# Mutating a nanobody against an IrrE N-terminal-like domain

The surface covered by this nanobody (VHH) was built mostly from target loops, with help from neighbouring helices and a strand. It combined an exposed phenylalanine, accessible backbone groups and many acidic side chains. The target was an IrrE N-terminal-like domain-containing protein from Polaromonas naphthalenivorans. All structures and changes in binding described here came from computation, and none was measured.

Target sequence: MPLTRRQPGSGPELSRRIAMSTQQVFNFLALAGLPVCWVDGASGFVPGVRILNGVLAIDPRKALASDVLHEAGHLCVVPGRFRHLMGEDVDAGVQAMLAQCRHLDPDDPLMVQVMQSGECEATAWSWAAGMHLGLDPQIIIENASFEGTGAQLRLALKMGHHFGVHGPTSGPVFPHLRRWLQTH

Starting nanobody: QVQLVESGGGLVQAGGSLRLSCAVSGRTVSTFTMGWFRQAPGKEREFVAGIRASSIRTYVADSAKGRFTISRDNAKNSVYLQMDSLKPEDTALYYCAAAGPSKEYRAGDPESYDYWGQGTQVTVSS

Modelled complex:
């Protein structure tokens, strides 16, 4: 005989296995229009999260909210029309987008966005989004992350500087990111 | 032609530190996603830390978080694992591994990695 009886929230076990913060992040991204889906066994550079053809696949049992946000950053900072070119090799994805833009002036807004779609911008996006959602700052950017510079990076971002371990910020990343968060 | 050579292993007391090196030849190290794995006697090979190709983005396994740091030096074409606050349970053969571009990459899956070093032994005594 099965041991089952009617339980509150009678759904599949999946809903009880999803951490509240991961569910919160998923809902935020879905509402913002990012292509996200739950996929058992999804994995890439980090456990539980995979970028495939511009879609963010998330394992409900393994994914950490902070890892979901960081990988989402790579998808959110690029132009939507080119997002499908992004995969686990994020540099190859950005290079493919640059190839679509090679005829544009260097200061064309589209070219500028693609040129500013690197790891630094994705990290700044994930920091702003994670702080907006109330995540623990040390979880958004762990000390060991970024070749051990995570604490320095959190300090720079907390003080309102432009993303970049290597320099002062005055770039448009934070103004554009603030607008993005306000419209999503 | 791509080769990975680990070095820097040895015997160290608990609480001590050790820095492993992985020298890459045949190709520029930044073109790979690089990982460190370890295998203790009687256990399966486990992922320890990784650094994403063409990026400073790193990931460290839970068992090593706060104690181990992976880094890359492009001028020396090398990857490092700094291991601090070592414990006897860190005793293992440590492997460096390199993965080329792939949409099928999974950090903790040894089959994702195209090239492997021979390993360097780390022994932590109490």
């Amino acid at each position: 005989m099965p041991l089952t009886r009617r339980q509150p929230g009678s759904g599949p076990e999946l809903s009880r296995r999803i951490a509240m913060s991961t569910q919160q992040v998923f809902n935020f991204l879905a509402l913002a229009g990012l292509p996200v889906c739950w996929v058992d066994g999804a994995s890439g550079f980090v456990p539980g999260v995979r970028i495939l053809n511009g879609v963010l696949a998330i394992d409900p049992r393994k994914a950490l909210a902070s890892d979901v946000l960081h990988e989402a950053g790579h998808l959110c900072v690029v132009p939507g029309r080119f997002r499908h070119l992004m995969g686990e090799d994020v540099d190859a994805g950005v290079q493919a987008m640059l190839a679509q833009c090679r005829h544009l002036d260097p200061d064309d807004p589209l070219m500028v966005q693609v040129m500013q779609s690197g790891e630094c911008e994705a990290t700044a996006w994930s920091w702003a989004a994670g702080m907006h959602l109330g995540l623990d700052p040390q979880i958004i950017i762990e000390n060991a992350s970024f070749e051990g510079t995570g604490a320095q990076l959190r300090l720079a971002l907390k003080m309102g500087h432009h993303f970049g371990v290597h320099g002062p910020t005055s770039g448009p990343v934070f103004p554009h990111l603030r607008r993005w968060l306000q419209t999503h | 032609q791509v080769q990975l050579v680990e070095s820097g292993g040895g015997l160290v007391q608990a609480g001590g530190s050790l820095r492993l090196s992985c020298a890459v030849s045949g190709r520029t190290v930044s073109t790979f996603t690089m990982g460190w794995f370890r295998q203790a006697p009687g256990k399966e090979r486990e992922f320890v830390a990784g650094i994403r190709a063409s990026s400073i983005r790193t990931y460290v396994a839970d068992s090593a978080k706060g104690r181990f740091t992976i880094s890359r030096d492009n001028a020396k074409n090398s990857v490092y694992l700094q291991m601090d606050s070592l414990k006897p349970e860190d005793t293992a053969l440590y492997y460096c591994a390199a993965a080329g571009p792939s949409k099928e990459y999974r950090a903790g899956d040894p089959e994702s990695y195209d090239y492997w070093g021979q390993g360097t032994q780390v022994t932590v005594s109490s």

Residues are numbered sequentially along each chain, not by an antibody scheme. In the starting model, the binder's CDR2 paired R52 and R57 with target carboxylates and, along with nearby framework residues, surrounded target E147. CDR3 lay along target S43, G44, F45 and R50. Each variant was made from, and compared with, the baseline, meaning the best design up to that point.

## T33I/S54N/K103S

The T33I/S54N/K103S variant's predicted grip on the target was tighter than the starting design's. In CDR1, isoleucine rested against target F45 as threonine had, offering the ring a more hydrophobic neighbour. In CDR2, N54 kept serine's contact with target D91 and added a hydrogen bond to it. In CDR3, S103 gave up lysine's contacts with target L52 and N53 but retained the backbone hydrogen bond to R50. No single mutation could be credited, and all three entered the baseline.

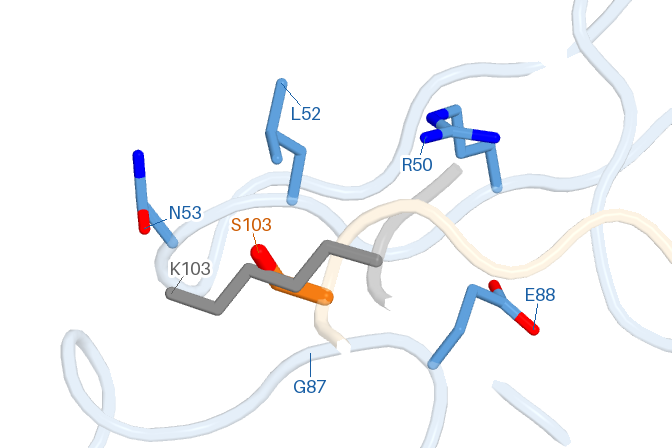
K103S near target R50, L52 and N53, with the old side chain gray, the new one orange and target residues blue. The close-ups each come from a single predicted structure, whose polar contacts are dashed; the description keeps to bonds found in a majority of the models.

## R106K

Predicted binding by the R106K variant surpassed that of the baseline. This CDR3 arginine had leaned on target S43, close to the like charge of target R50, whereas lysine only grazed S43, G44 and R50. Lysine is also positive, but its smaller end group may have eased the repulsion. Binder S102 gained a backbone hydrogen bond with target D89, while S103 lost its bond to R50. R106K was carried forward.

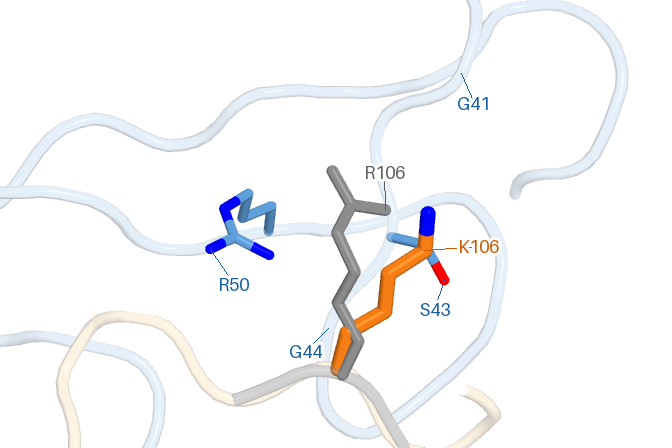
R106K beside target S43, G44 and R50.

## K106G

Next came K106G, which was predicted to hurt binding. Glycine merely brushed target G44 and F45. New contacts formed with target A144 and F45, but others disappeared, including binder N54's hydrogen bond to D91. Removing the charge near R50 was therefore not enough, perhaps because glycine also left CDR3 more flexible. K106 stayed.

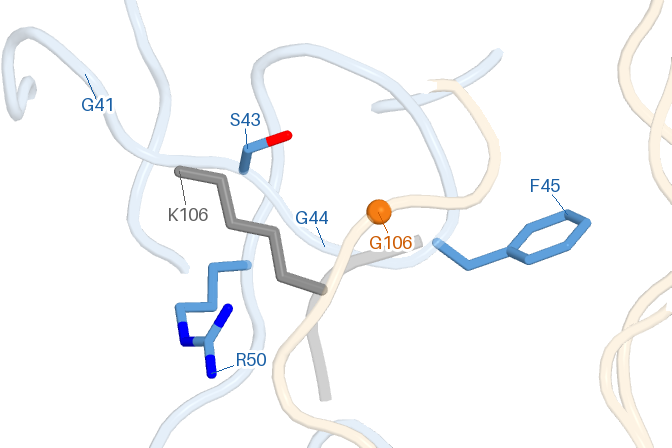
K106G with target S43, G44, F45 and R50.

## R57K/T58D/Y105R

Grafting R57K/T58D/Y105R onto the baseline loosened its modelled grip. In CDR2, K57 preserved the salt bridge to target D67 but no longer touched F146. D58 still hydrogen-bonded to the backbone of target E147, yet stopped packing against it and put a negative charge near that glutamate. In CDR3, R105 lost tyrosine's close fit on target G44 and F45 and the backbone bond to R50. Any of these could have contributed, and none was kept.

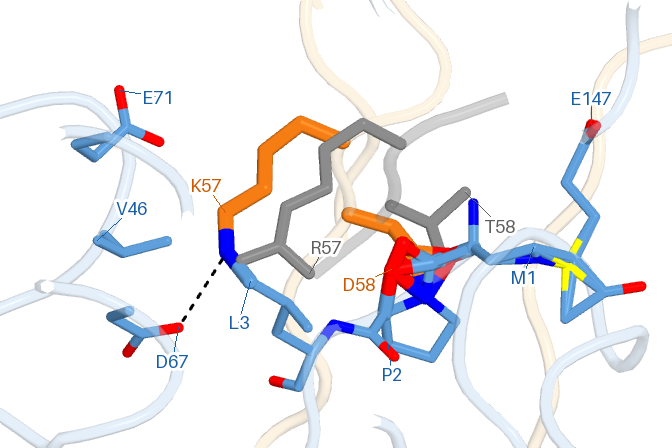
R57K and T58D with target V46, D67, E71 and E147.

## Y105L

The Y105L variant's computed hold on the target was far looser than before. Tyrosine had lain against target G44 and F45 while its backbone bonded to R50, but leucine made only glancing contact there. Binder R52 also lost its hydrogen bond to the backbone of target E88. A branched aliphatic group probably could not replace a flat ring on this surface, and Y105 remained.

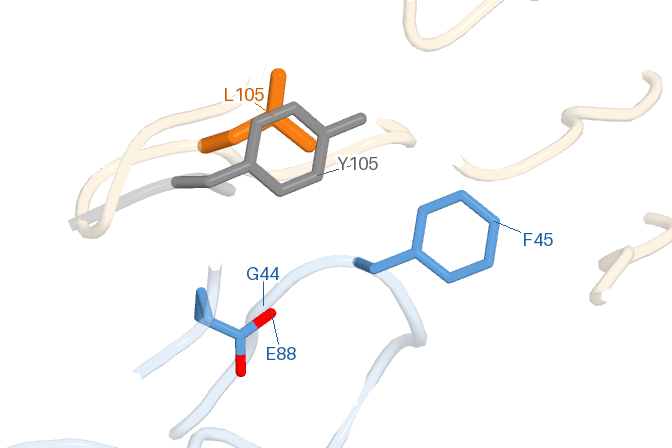
Y105L next to target G44, F45 and E88.

## P101L

Binding by the P101L variant was predicted to trail that of the baseline. In CDR3, leucine pressed against target D89 and A92, which proline had hardly reached. However, binder S102 lost its backbone hydrogen bond with D89, while S103 regained one to R50. Proline's rigidity may have been worth more than hydrophobic contact with an aspartate, and it was retained.

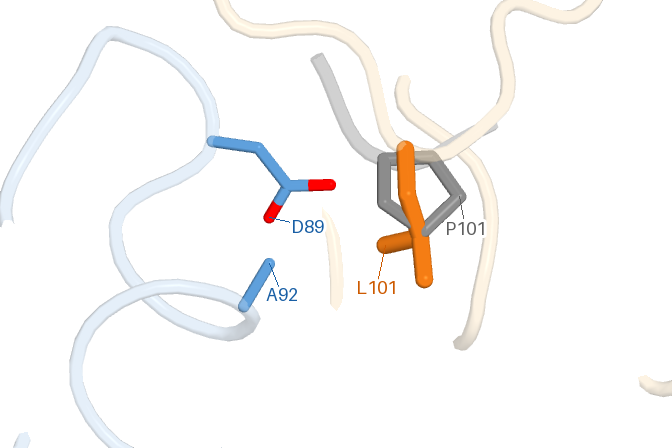
P101L beside target D89 and A92.

## T58L

Consider T58L, which was predicted to hurt binding badly. Threonine had nestled against target E147 and hydrogen-bonded to its backbone. Leucine is bulkier and cannot make that side-chain bond, a plausible cause of the decline. The variant could not be placed reliably on the target, so its contacts were unknown, and it was dropped.

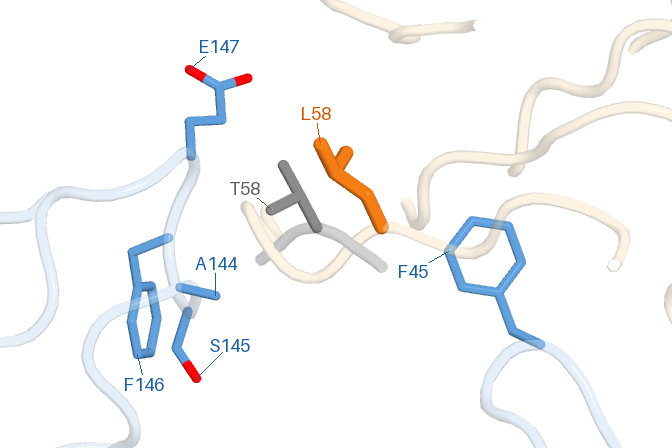
T58L by the target loop from A144 to E147.

## T58G

Introducing T58G greatly loosened the predicted grip. Glycine removed both the hydroxyl and the packing that threonine had offered target E147, and again no dependable binding arrangement emerged. Since shrinking and enlarging the residue both did poorly, a compact polar side chain seemed to be what this loop needed. The baseline kept T58.

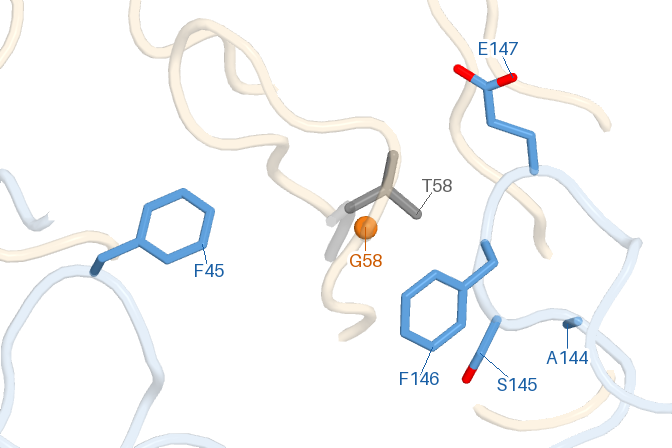
T58G with target S145, F146 and E147.

## R52L/T58V/S102T

The R52L/T58V/S102T variant's expected grip was much weaker than the baseline's. Binder R52 had packed against target F45 and V90 and formed salt bridges with E71 and E88, which leucine cannot do. Valine mimicked T58's shape without its hydroxyl, and T102 added branching where serine's backbone had bonded with target D89. The modelled placement was too uncertain to show what survived, and the mutations were discarded without their effects being separated.

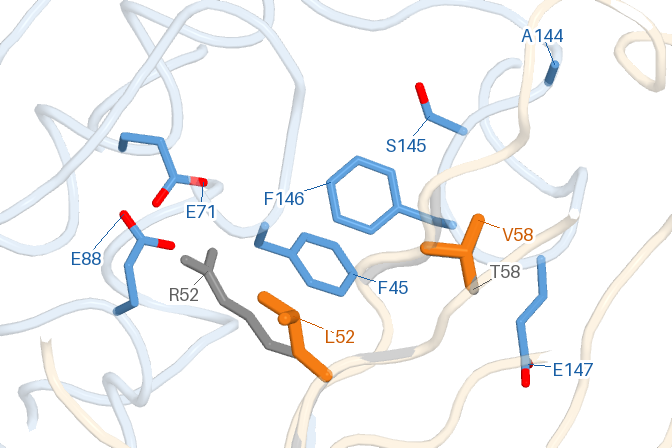
R52L and T58V, laid onto the earlier design's pose, with target F45, E71, E88 and E147.

## G100D

Computed binding by the G100D variant exceeded that of the baseline. This CDR3 glycine had only skimmed target D89, and aspartate made no persistent target contact, so direct contacts did not explain the gain. Elsewhere, binder P101 settled against D89, and A107 gained packing on V46 and a backbone hydrogen bond to S43. Hydrogen bonds from binder N54 to D91 and from S102 to D89 were lost. Replacing glycine may have favored a better loop shape, and G100D joined the baseline.

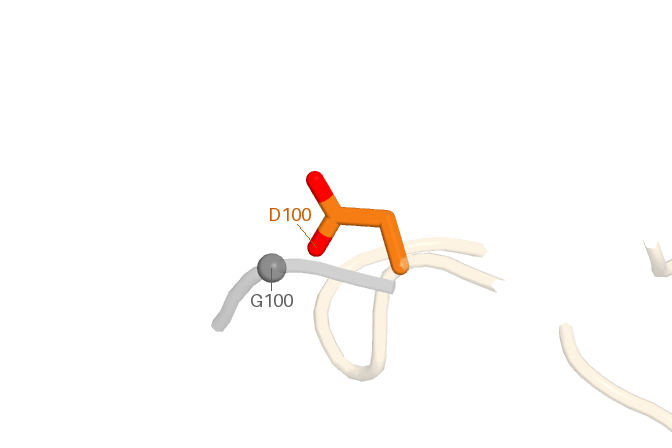
G100D, with no target residue close enough to be drawn.

## Y105F

Now take Y105F, predicted to harm binding severely. Phenylalanine kept the contact with target F45 and the backbone bond to R50, but no longer lay against G44. Binder A107 also lost its contacts with target S43 and V46. The tyrosine hydroxyl had no identified bonding partner on the target, so it may have helped organize CDR3. A ring alone was insufficient, and tyrosine stayed.

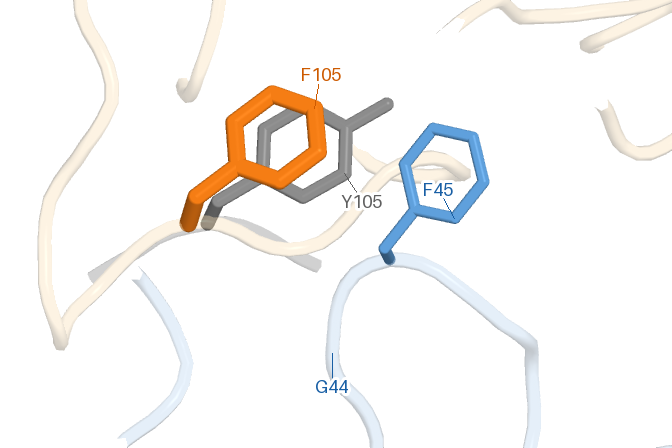
Y105F alongside target G44 and F45.

## A107G

Putting A107G into the baseline weakened its predicted hold. Glycine maintained this CDR3 position's backbone hydrogen bond with target G44, but lost the bond to S43 and the packing against V46 and P47. Alanine's methyl group apparently filled a small hydrophobic niche and may have steadied the backbone. The mutation was not adopted.

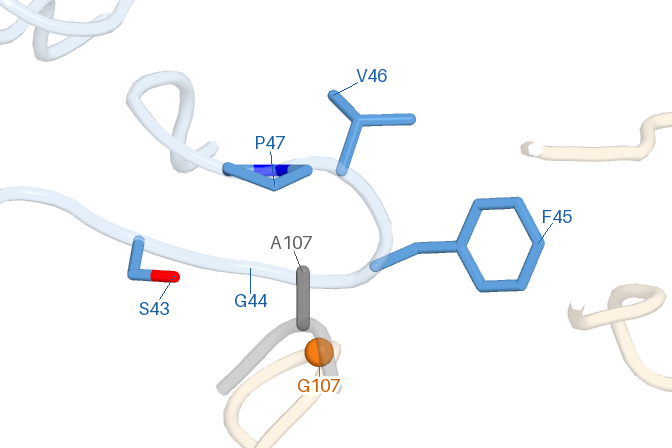
A107G against the target stretch from S43 to P47.

## I51F

The I51F variant's modelled grip was far looser than before. Phenylalanine still touched target E147, as this CDR2 isoleucine had. Yet binder I56 and S71 lost their packing against E147, and R52 lost its salt bridge with E88. The larger ring probably displaced its neighbours, and I51 was kept.

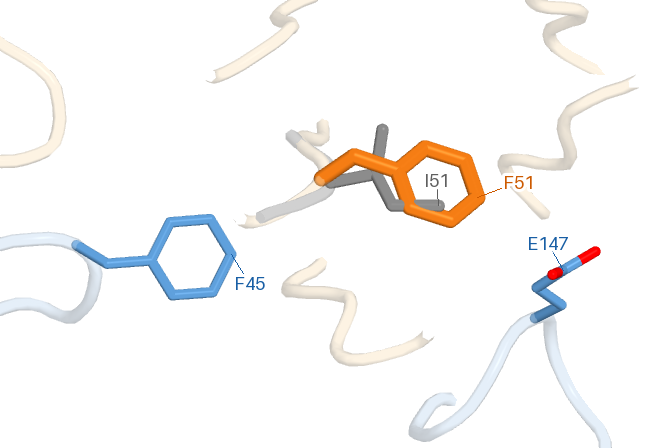
I51F near target F45 and E147.

## R57W/T58V/A107M

Predicted binding by the R57W/T58V/A107M variant fell far behind that of the baseline. Tryptophan could not reproduce R57's salt bridges to target D67 and E71, and valine lacked T58's hydroxyl for the F146 and E147 backbone. Methionine put a long side chain where alanine had fitted against target V46 and P47. With no trustworthy model of the complex, these remained possible explanations only, and the baseline stood.

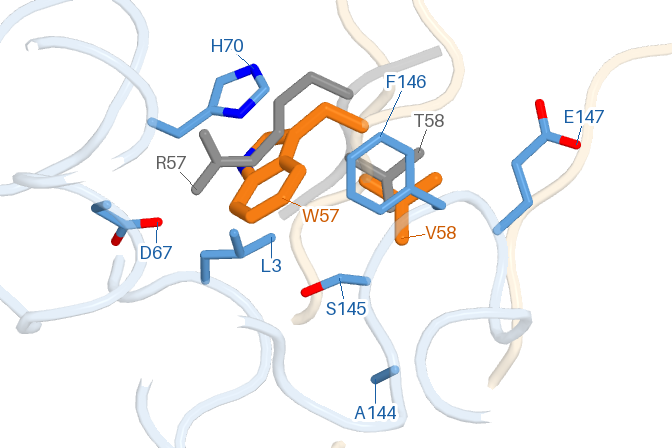
R57W and T58V with target D67, H70, F146 and E147.

## S103Y/Y105F/A107K

Turning to S103Y/Y105F/A107K, the prediction was a large loss of binding. Tyrosine added bulk where serine had scarcely met target R50, and lysine brought length and charge to alanine's site by V46 and P47. No reliable bound structure was obtained. Y105F had been very damaging alone, so the cost of the other mutations could not be judged. None was carried forward.

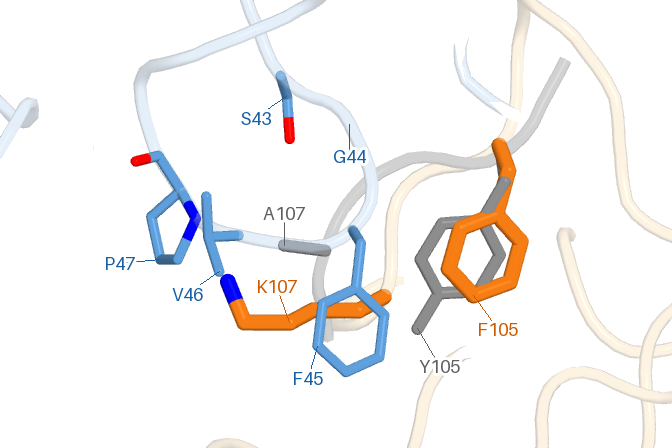
A107K and Y105F, laid onto the earlier design's pose, with target S43 through P47.

## The resulting design

The best design carried T33I/S54N/G100D/K103S/R106K. It was predicted to bind far better than the starting nanobody, and its interface was modelled with confidence.

Final sequence: QVQLVESGGGLVQAGGSLRLSCAVSGRTVSTFIMGWFRQAPGKEREFVAGIRANSIRTYVADSAKGRFTISRDNAKNSVYLQMDSLKPEDTALYYCAAADPSSEYKAGDPESYDYWGQGTQVTVSS

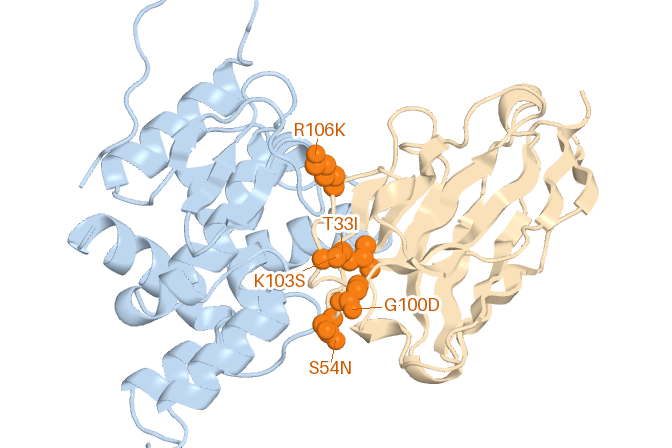
The whole final complex, with the target pale blue, the binder pale orange and side chains that differ from the start as orange spheres.

## What this target wants from a binder

The predictions favored a binder that surrounded target F45, here with I33, R52, R57, Y59 and Y105. Binder R52 and R57 also met the acidic D67, E71 and E88, making arginine a sensible choice, although neither was mutated alone. Around target E147, the models favored threonine at binder position 58 for hydrogen bonding to the backbone, and isoleucine over a bulkier ring at 51.

In CDR3, they favored tyrosine at 105 against target G44 and F45, alanine at 107 against V46 and P47, and lysine at 106 near S43. Aspartate at 100 and proline at 101 were also preferred, possibly for loop shape. The predictions argued against replacing Y105 even with phenylalanine, removing T58's polar group, enlarging I51, or trimming positions 106 and 107 to glycine.